Designing a nanobody against an archaeal ATP synthase subunit alpha

The target is ATP synthase subunit alpha from Archaea: MSAEIFKVAGPVVVATGMDAQMYDVVYVGKEELMGEVIQIEGEKSYIQVYEDTTGVKPGEPVKKHRTTTIRRTRSGPTRLDL

The starting nanobody, numbered sequentially along its chain, is: QGQLVESGGGLVQPGGSLRLSCADAGDAFSRSSMAWYRQAPGKERELVARIFVAGVPIYADFVKGRFTISRDNAKSTLYLQMNSLKPEDTAMYYCARNLPLELGKIYWGQGTRVTVSA

All structures and binding outcomes here are computed predictions, and none has been tested by experiment.

Problem: What does the binder mutation L103I, in CDR3, do?

Solution: Predicted binding is about the same, so the starting nanobody remains the parent sequence. Leu103 rests against the target's Val12, and in a shifted pose isoleucine also reaches target Pro11. The two similar hydrophobic side chains seem to serve about equally.

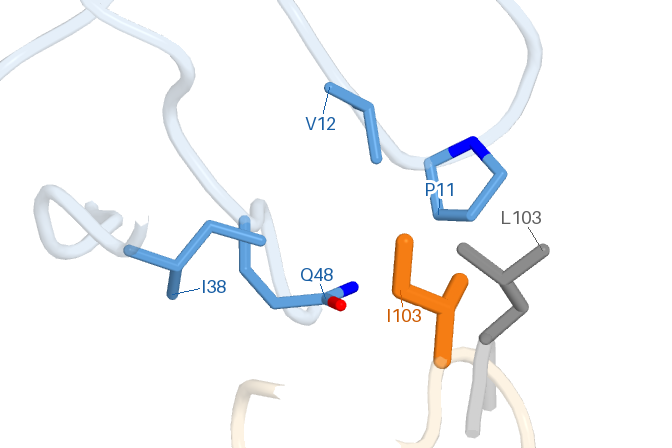
L103I near target Pro11 and Val12, with the old binder laid onto the new pose, the old side chain gray, the new one orange and the target blue. Only one of the repeated predictions is pictured each time, with dashes for its possible hydrogen bonds; the discussion ignores those that don't recur across predictions.

Problem: How do S33L in CDR1, V53R in CDR2 and L103V in CDR3 fare together?

Solution: The design is predicted to bind better and becomes the parent sequence. Leu33 keeps serine's contact with target Tyr50 and offers the ring more nonpolar surface. Arg53 still lies against target Tyr23 and Glu36, but forms a salt bridge with the glutamate where valine made a backbone hydrogen bond. Position 103 exchanges target Val12 for Pro11 and Glu51.

As the pose shifts, binder Arg50 moves from target Tyr50 to Met34, Ile58 meets target His65, and Leu101 meets target Gln48. The new charge pair plausibly helps, though no single mutation can take the credit.

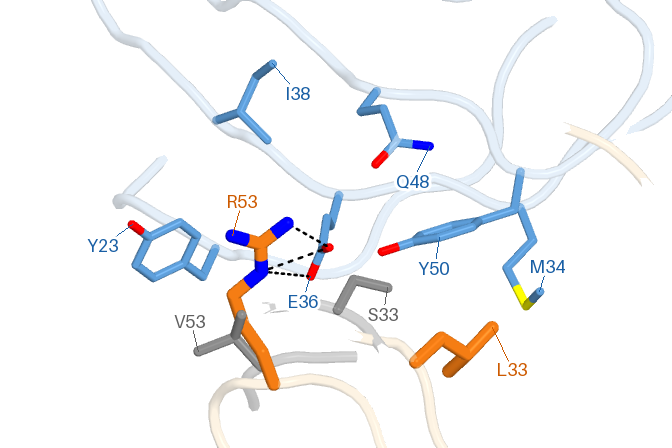
V53R and S33L, with target Tyr23, Glu36 and Tyr50.

Problem: What follows from R50F, R53W and P57L, all in CDR2?

Solution: Binding is far less likely, by the model, which cannot place this binder reliably. Bulky aromatics replace Arg50, which lay against target Met34, and Arg53, the partner of target Glu36. Pro57 only grazed target His65 but may have shaped the loop. Any of these changes could be responsible.

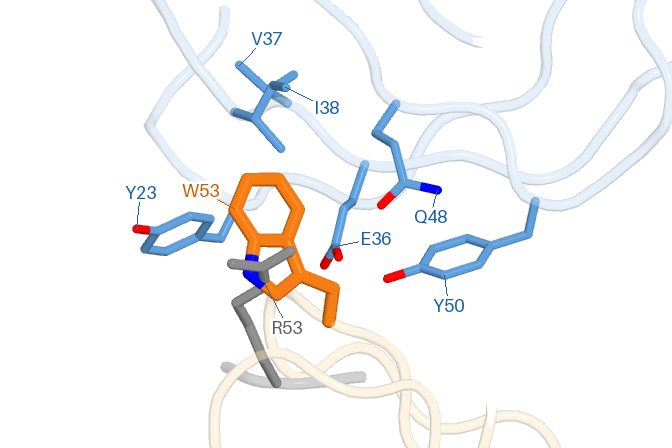
R53W laid onto the earlier pose, near target Tyr23 and Glu36.

Problem: How does L101P in CDR3 compare with the parent sequence?

Solution: It is predicted to bind much worse, and no dependable pose emerges. Leu101 touched target Gln48. Proline shortens the side chain, restricts the backbone and removes its amide hydrogen, so it may distort the loop.

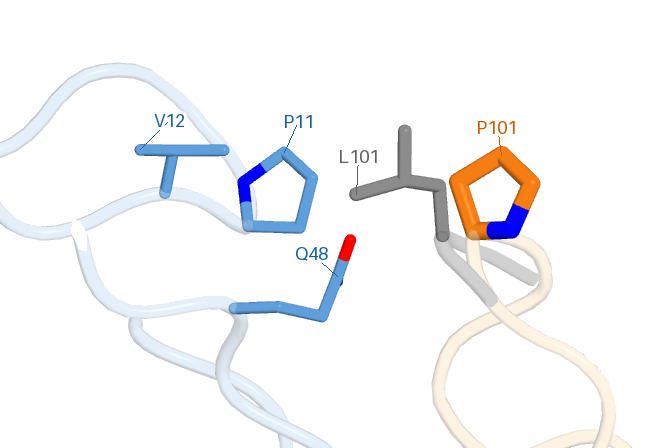
L101P, with target Pro11, Val12 and Gln48.

Problem: What happens with F52Y, R53L and A54L in CDR2?

Solution: The predicted effect is strongly negative, leaving the binder's position uncertain. Phe52 sat among target Val25, Met34, Glu36 and Tyr50, where an added hydroxyl may be hard to accommodate. Leu53 cannot form the salt bridge to target Glu36, and Leu54 adds bulk where alanine just brushed target Tyr23. Their effects cannot be separated here.

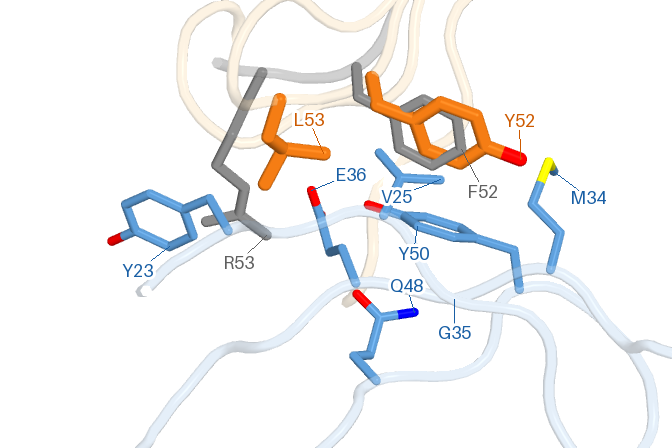
F52Y and R53L laid onto the earlier pose, near target Val25, Met34, Glu36 and Tyr50.

Problem: What does an aromatic ring in CDR1, L33Y, do?

Solution: It is predicted to weaken binding greatly. Leu33 leaned on target Tyr50, and although two tyrosines can stack, this design has no trustworthy pose. Since serine and leucine both fit, the ring may simply be too large.

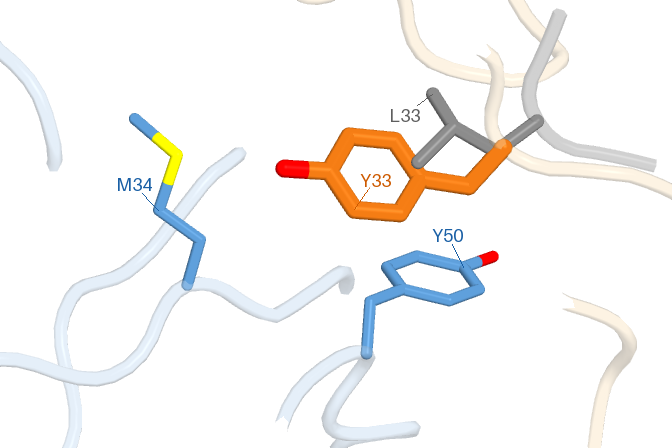
L33Y beside target Met34 and Tyr50.

Problem: I58D puts a negative charge in CDR2. What is the effect?

Solution: The design is predicted to bind more tightly, and I58D is carried forward. Position 58 leaves target His65 for Met34 as the pose shifts, while binder Arg50 leaves that methionine to form a salt bridge with target Glu51. Aspartate may help orient the arginine.

Binder Phe52 also gains target Gly35, and Val56 gains target His65. Some packing is lost, between Leu101 and target Gln48 and between Arg53 and target Glu36, though the latter pair keeps its salt bridge.

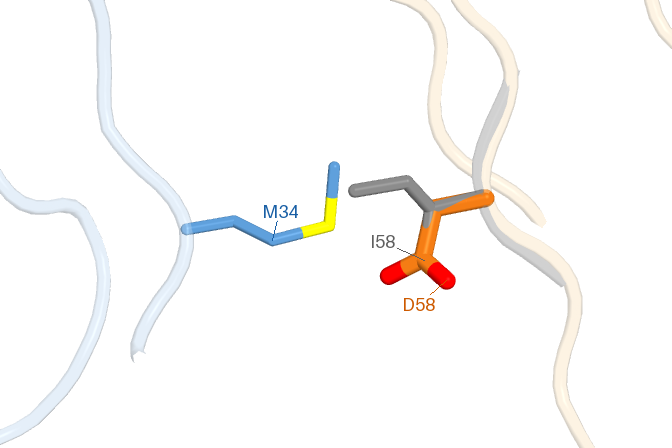
I58D near target Met34, with the old binder laid onto the new pose.

Problem: How do F52Y and R53Y in CDR2 fare alongside L101Q in CDR3?

Solution: By the model, this design is much less likely to bind, and it finds no settled pose. Phe52 again gains a hydroxyl, and Tyr53 has no charge to offer target Glu36. Polar glutamine replaces a leucine that now touches target Ile38 and has a backbone hydrogen bond with target Gln48. Each could contribute.

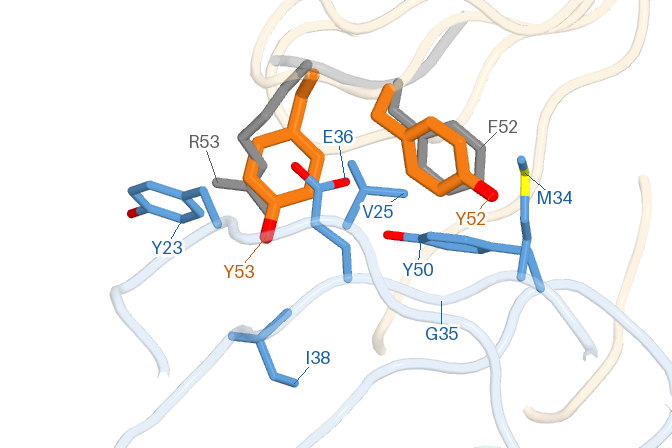
F52Y and R53Y, with target Tyr23, Val25, Met34 and Glu36.

Problem: What if D58M gives CDR2 a long, nonpolar side chain?

Solution: The design is predicted to bind far more weakly. Met58 still touches target Met34, but the pose shifts and binder Arg50 loses its salt bridge to target Glu51. Phe52 also parts from target Gly35, and Asn98 from target Tyr50. This suggests that aspartate matters mainly through its effect on neighbours.

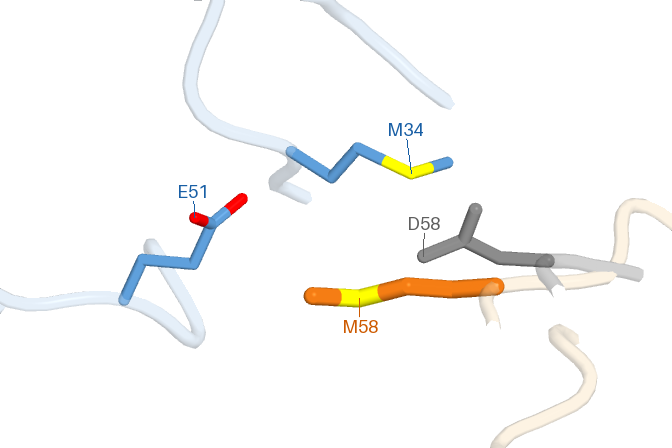
D58M, with target Met34 and Glu51.

Problem: What comes of L99T in CDR3?

Solution: The predicted effect is positive, and Thr99 joins the parent sequence. Neither leucine nor threonine touches the target consistently, so the contacts do not explain the gain. A smaller, more polar residue might suit the loop's shape or its exposure to water.

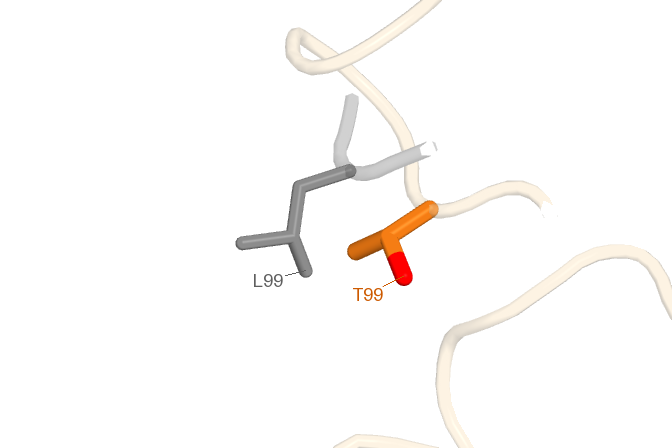
L99T, with no target residue near enough to draw.

Problem: What does the CDR2 mutation R53L do alone?

Solution: It is predicted to weaken binding sharply, with no reliable placement of the binder. Arg53 laid its long side chain against target Tyr23 and paired its charge with target Glu36. Leucine offers only nonpolar surface, which probably suits this acidic spot poorly.

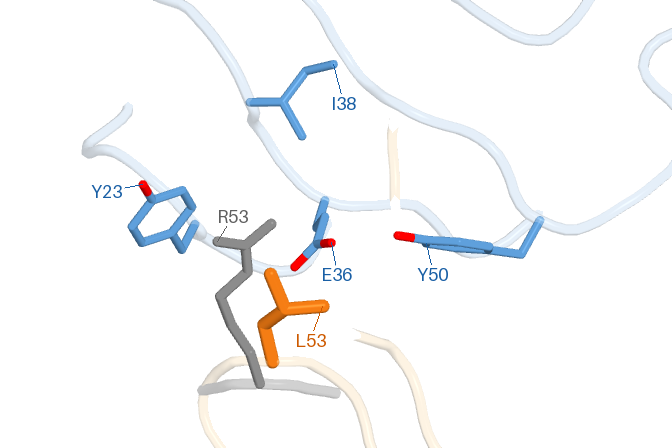
R53L laid onto the earlier pose, near target Tyr23 and Glu36.

Problem: How does N98W in CDR3 fare?

Solution: It is predicted to bind worse. Asparagine and tryptophan both contact target Tyr50, so the much larger side chain gains no new partner. The contacts give no clear reason for the decline, although crowding is possible.

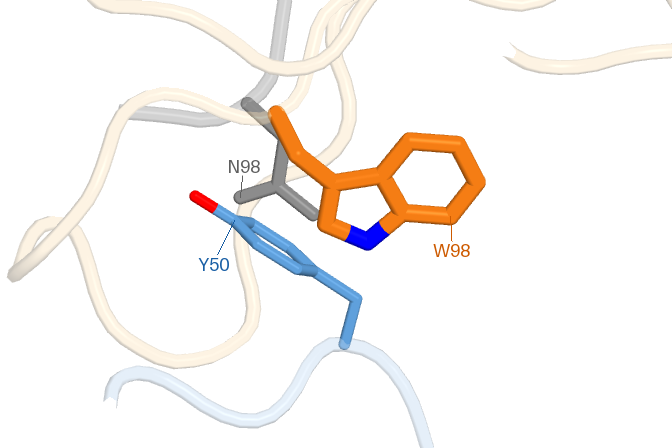
N98W beside target Tyr50.

Problem: What results from F52I and R53F in CDR2 with P100Q in CDR3?

Solution: The model makes binding far less likely and leaves the pose unresolved. The binder gives up the broadly packed ring of Phe52, the charge facing target Glu36, and the proline resting on target Ile38. How much each loss costs is unclear.

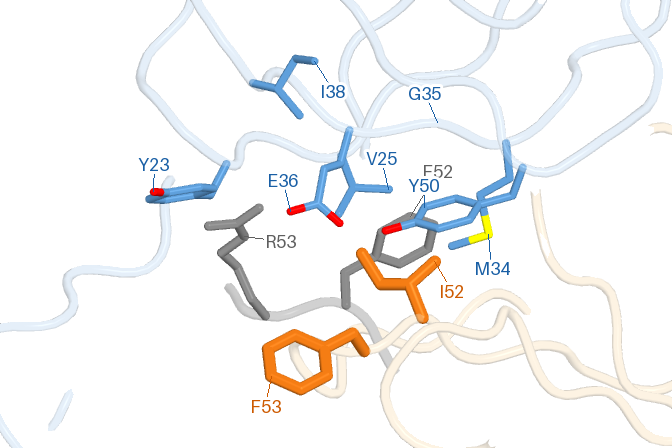
F52I and R53F, with target Val25, Met34, Glu36 and Tyr50.

Problem: What about a single mutation at that CDR3 proline, P100M?

Solution: The predicted effect is large and negative. Pro100 sat against target Ile38, whereas methionine only skims target Gln48 and Tyr50. Next door, binder Leu101 loses both its contact with target Ile38 and its backbone hydrogen bond to Gln48. Proline's rigidity probably holds this stretch in place.

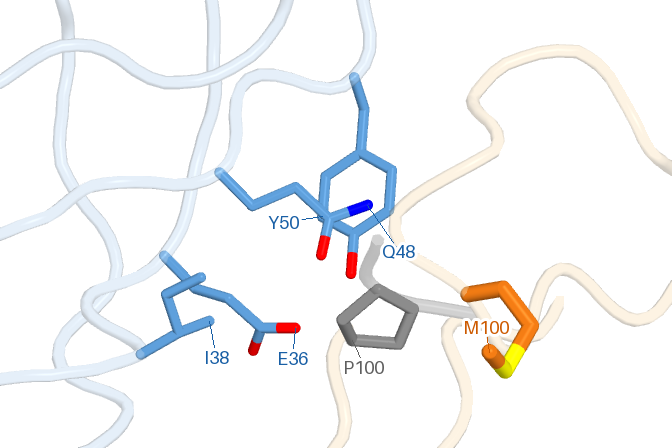
P100M, with target Ile38, Gln48 and Tyr50.

Problem: How does R50N in CDR2 change things?

Solution: The design is predicted to bind much more weakly. Short, neutral asparagine cannot replace the salt bridge to target Glu51 and hardly reaches target Met34. In the shifted pose, Pro100 gains target Gln48 while Phe52 loses target Gly35. The result supports an important role for the charge pair.

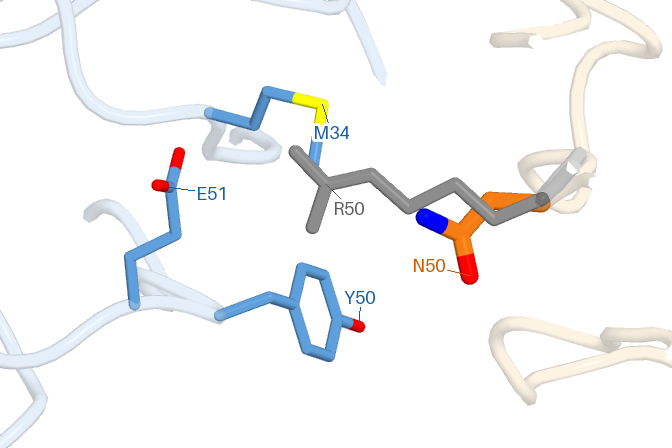
R50N, with target Met34, Tyr50 and Glu51.

Problem: L33I, V56I and P100L alter one residue in each CDR. What is the outcome?

Solution: Together they are predicted to weaken binding severely, and no credible pose remains. Ile33 moves a branch point beside target Tyr50, and Ile56 adds bulk where valine met target Val25 and His65. Losing the proline on target Ile38 might be enough, given P100M, but this design does not isolate it.

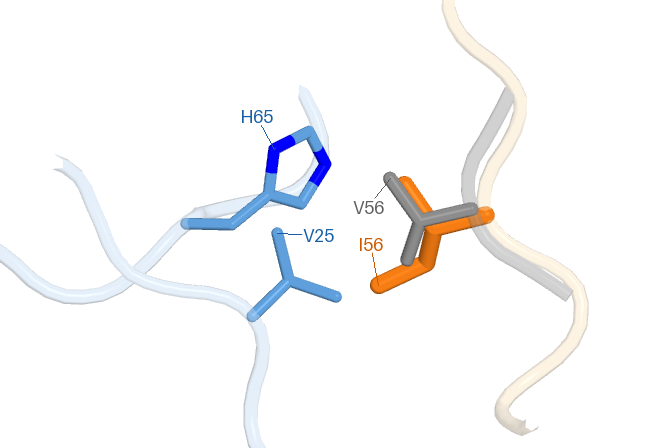
V56I, with target Val25 and His65.

Problem: What does a small polar replacement in CDR2, D58T, do?

Solution: It is predicted to bind far worse. Threonine keeps the contact with target Met34, yet binder Arg50 loses its salt bridge to target Glu51 and Phe52 loses target Gly35. That bridge is absent with isoleucine, methionine and threonine at position 58, which suggests that it depends on aspartate's charge.

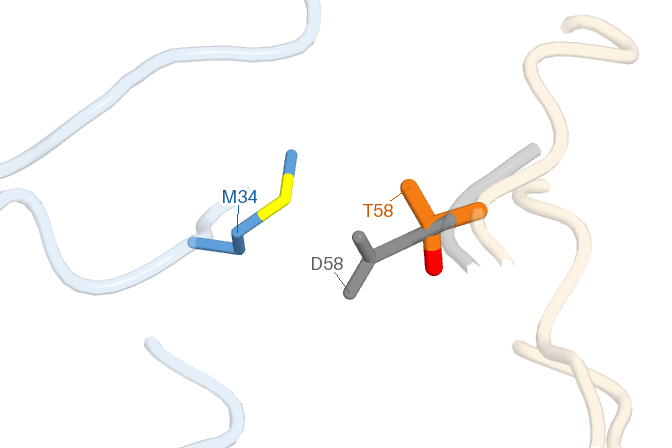
D58T beside target Met34.

Problem: What happens when CDR2 takes R50G, R53P and D58G?

Solution: Binding becomes much less likely, by the model, with no well-defined pose. The arginines that paired with target Glu51 and Glu36 are gone, as is the aspartate on target Met34. Two glycines and a proline may also reshape the backbone.

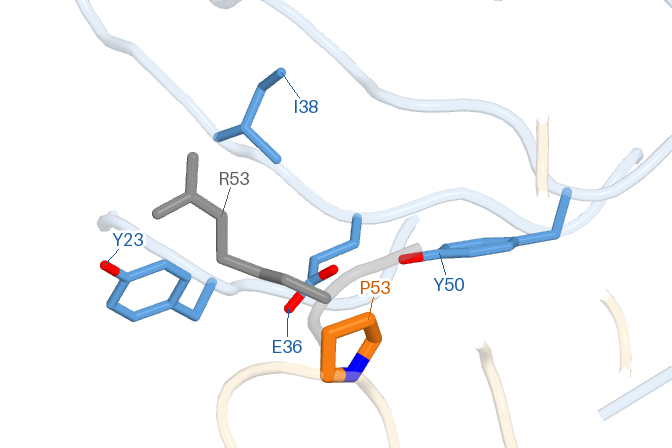
R53P, with target Tyr23 and Glu36.

Problem: R53V and D58I in CDR2 and V103L in CDR3 restore starting residues. How does this design compare?

Solution: It is predicted to bind worse than the parent sequence, and it adopts a different pose. Val53 trades target Tyr23 for Tyr50, and the salt bridge with target Glu36 for a backbone hydrogen bond. Ile58 moves from target Met34 to Val25 and His65. Leu103 merely grazes target Asp52, where valine contacted target Pro11, Gln48 and Tyr50. A pose is thus possible without Arg53, and the decline cannot be assigned to one mutation.

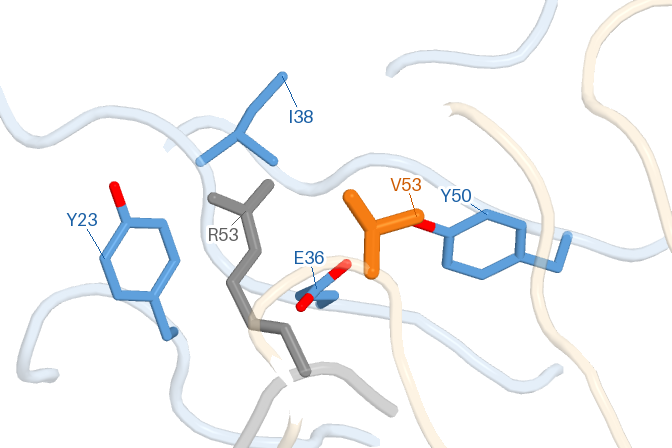
R53V, with target Tyr23, Glu36 and Tyr50.

The best design carries S33L, V53R, I58D, L99T and L103V. It is predicted to bind far better than the starting nanobody, though confidence in its modelled interface is only moderate.

Its sequence is: QGQLVESGGGLVQPGGSLRLSCADAGDAFSRSLMAWYRQAPGKERELVARIFRAGVPDYADFVKGRFTISRDNAKSTLYLQMNSLKPEDTAMYYCARNTPLEVGKIYWGQGTRVTVSA

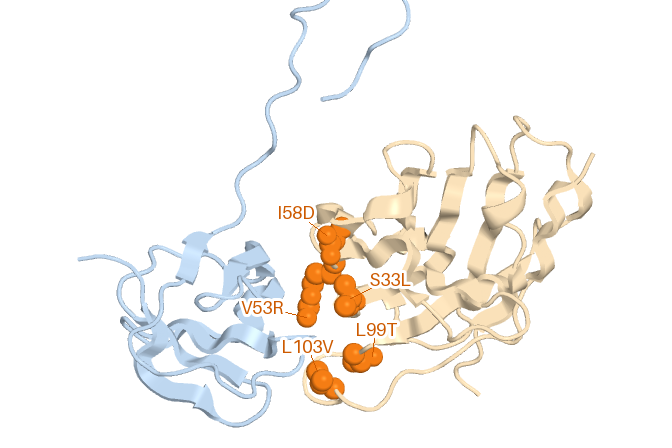
The final complex, with the target pale blue, the binder pale orange and the mutated side chains as orange spheres.

Against this target, the predictions favor two salt bridges alongside closely packed nonpolar residues. Binder Arg53 pairs with target Glu36, and Arg50 with target Glu51, apparently supported by binder Asp58. Phe52 supplies a ring that spans target Val25, Met34, Gly35, Glu36 and Tyr50, while Val56 covers target Val25 and His65.

They also favor modest side chains around target Tyr50, namely binder Leu33, Asn98 and Val103. In CDR3, rigid Pro100 and nonpolar Leu101 cover target Ile38 and keep a backbone hydrogen bond to target Gln48, and threonine is preferred to leucine at binder position 99. The predictions argue against large aromatics at binder positions 33 and 98, removing the charges at 50, 53 or 58, replacing Pro100, and placing proline at 101. Keeping Phe52 also looks prudent, although it is only ever changed alongside other residues.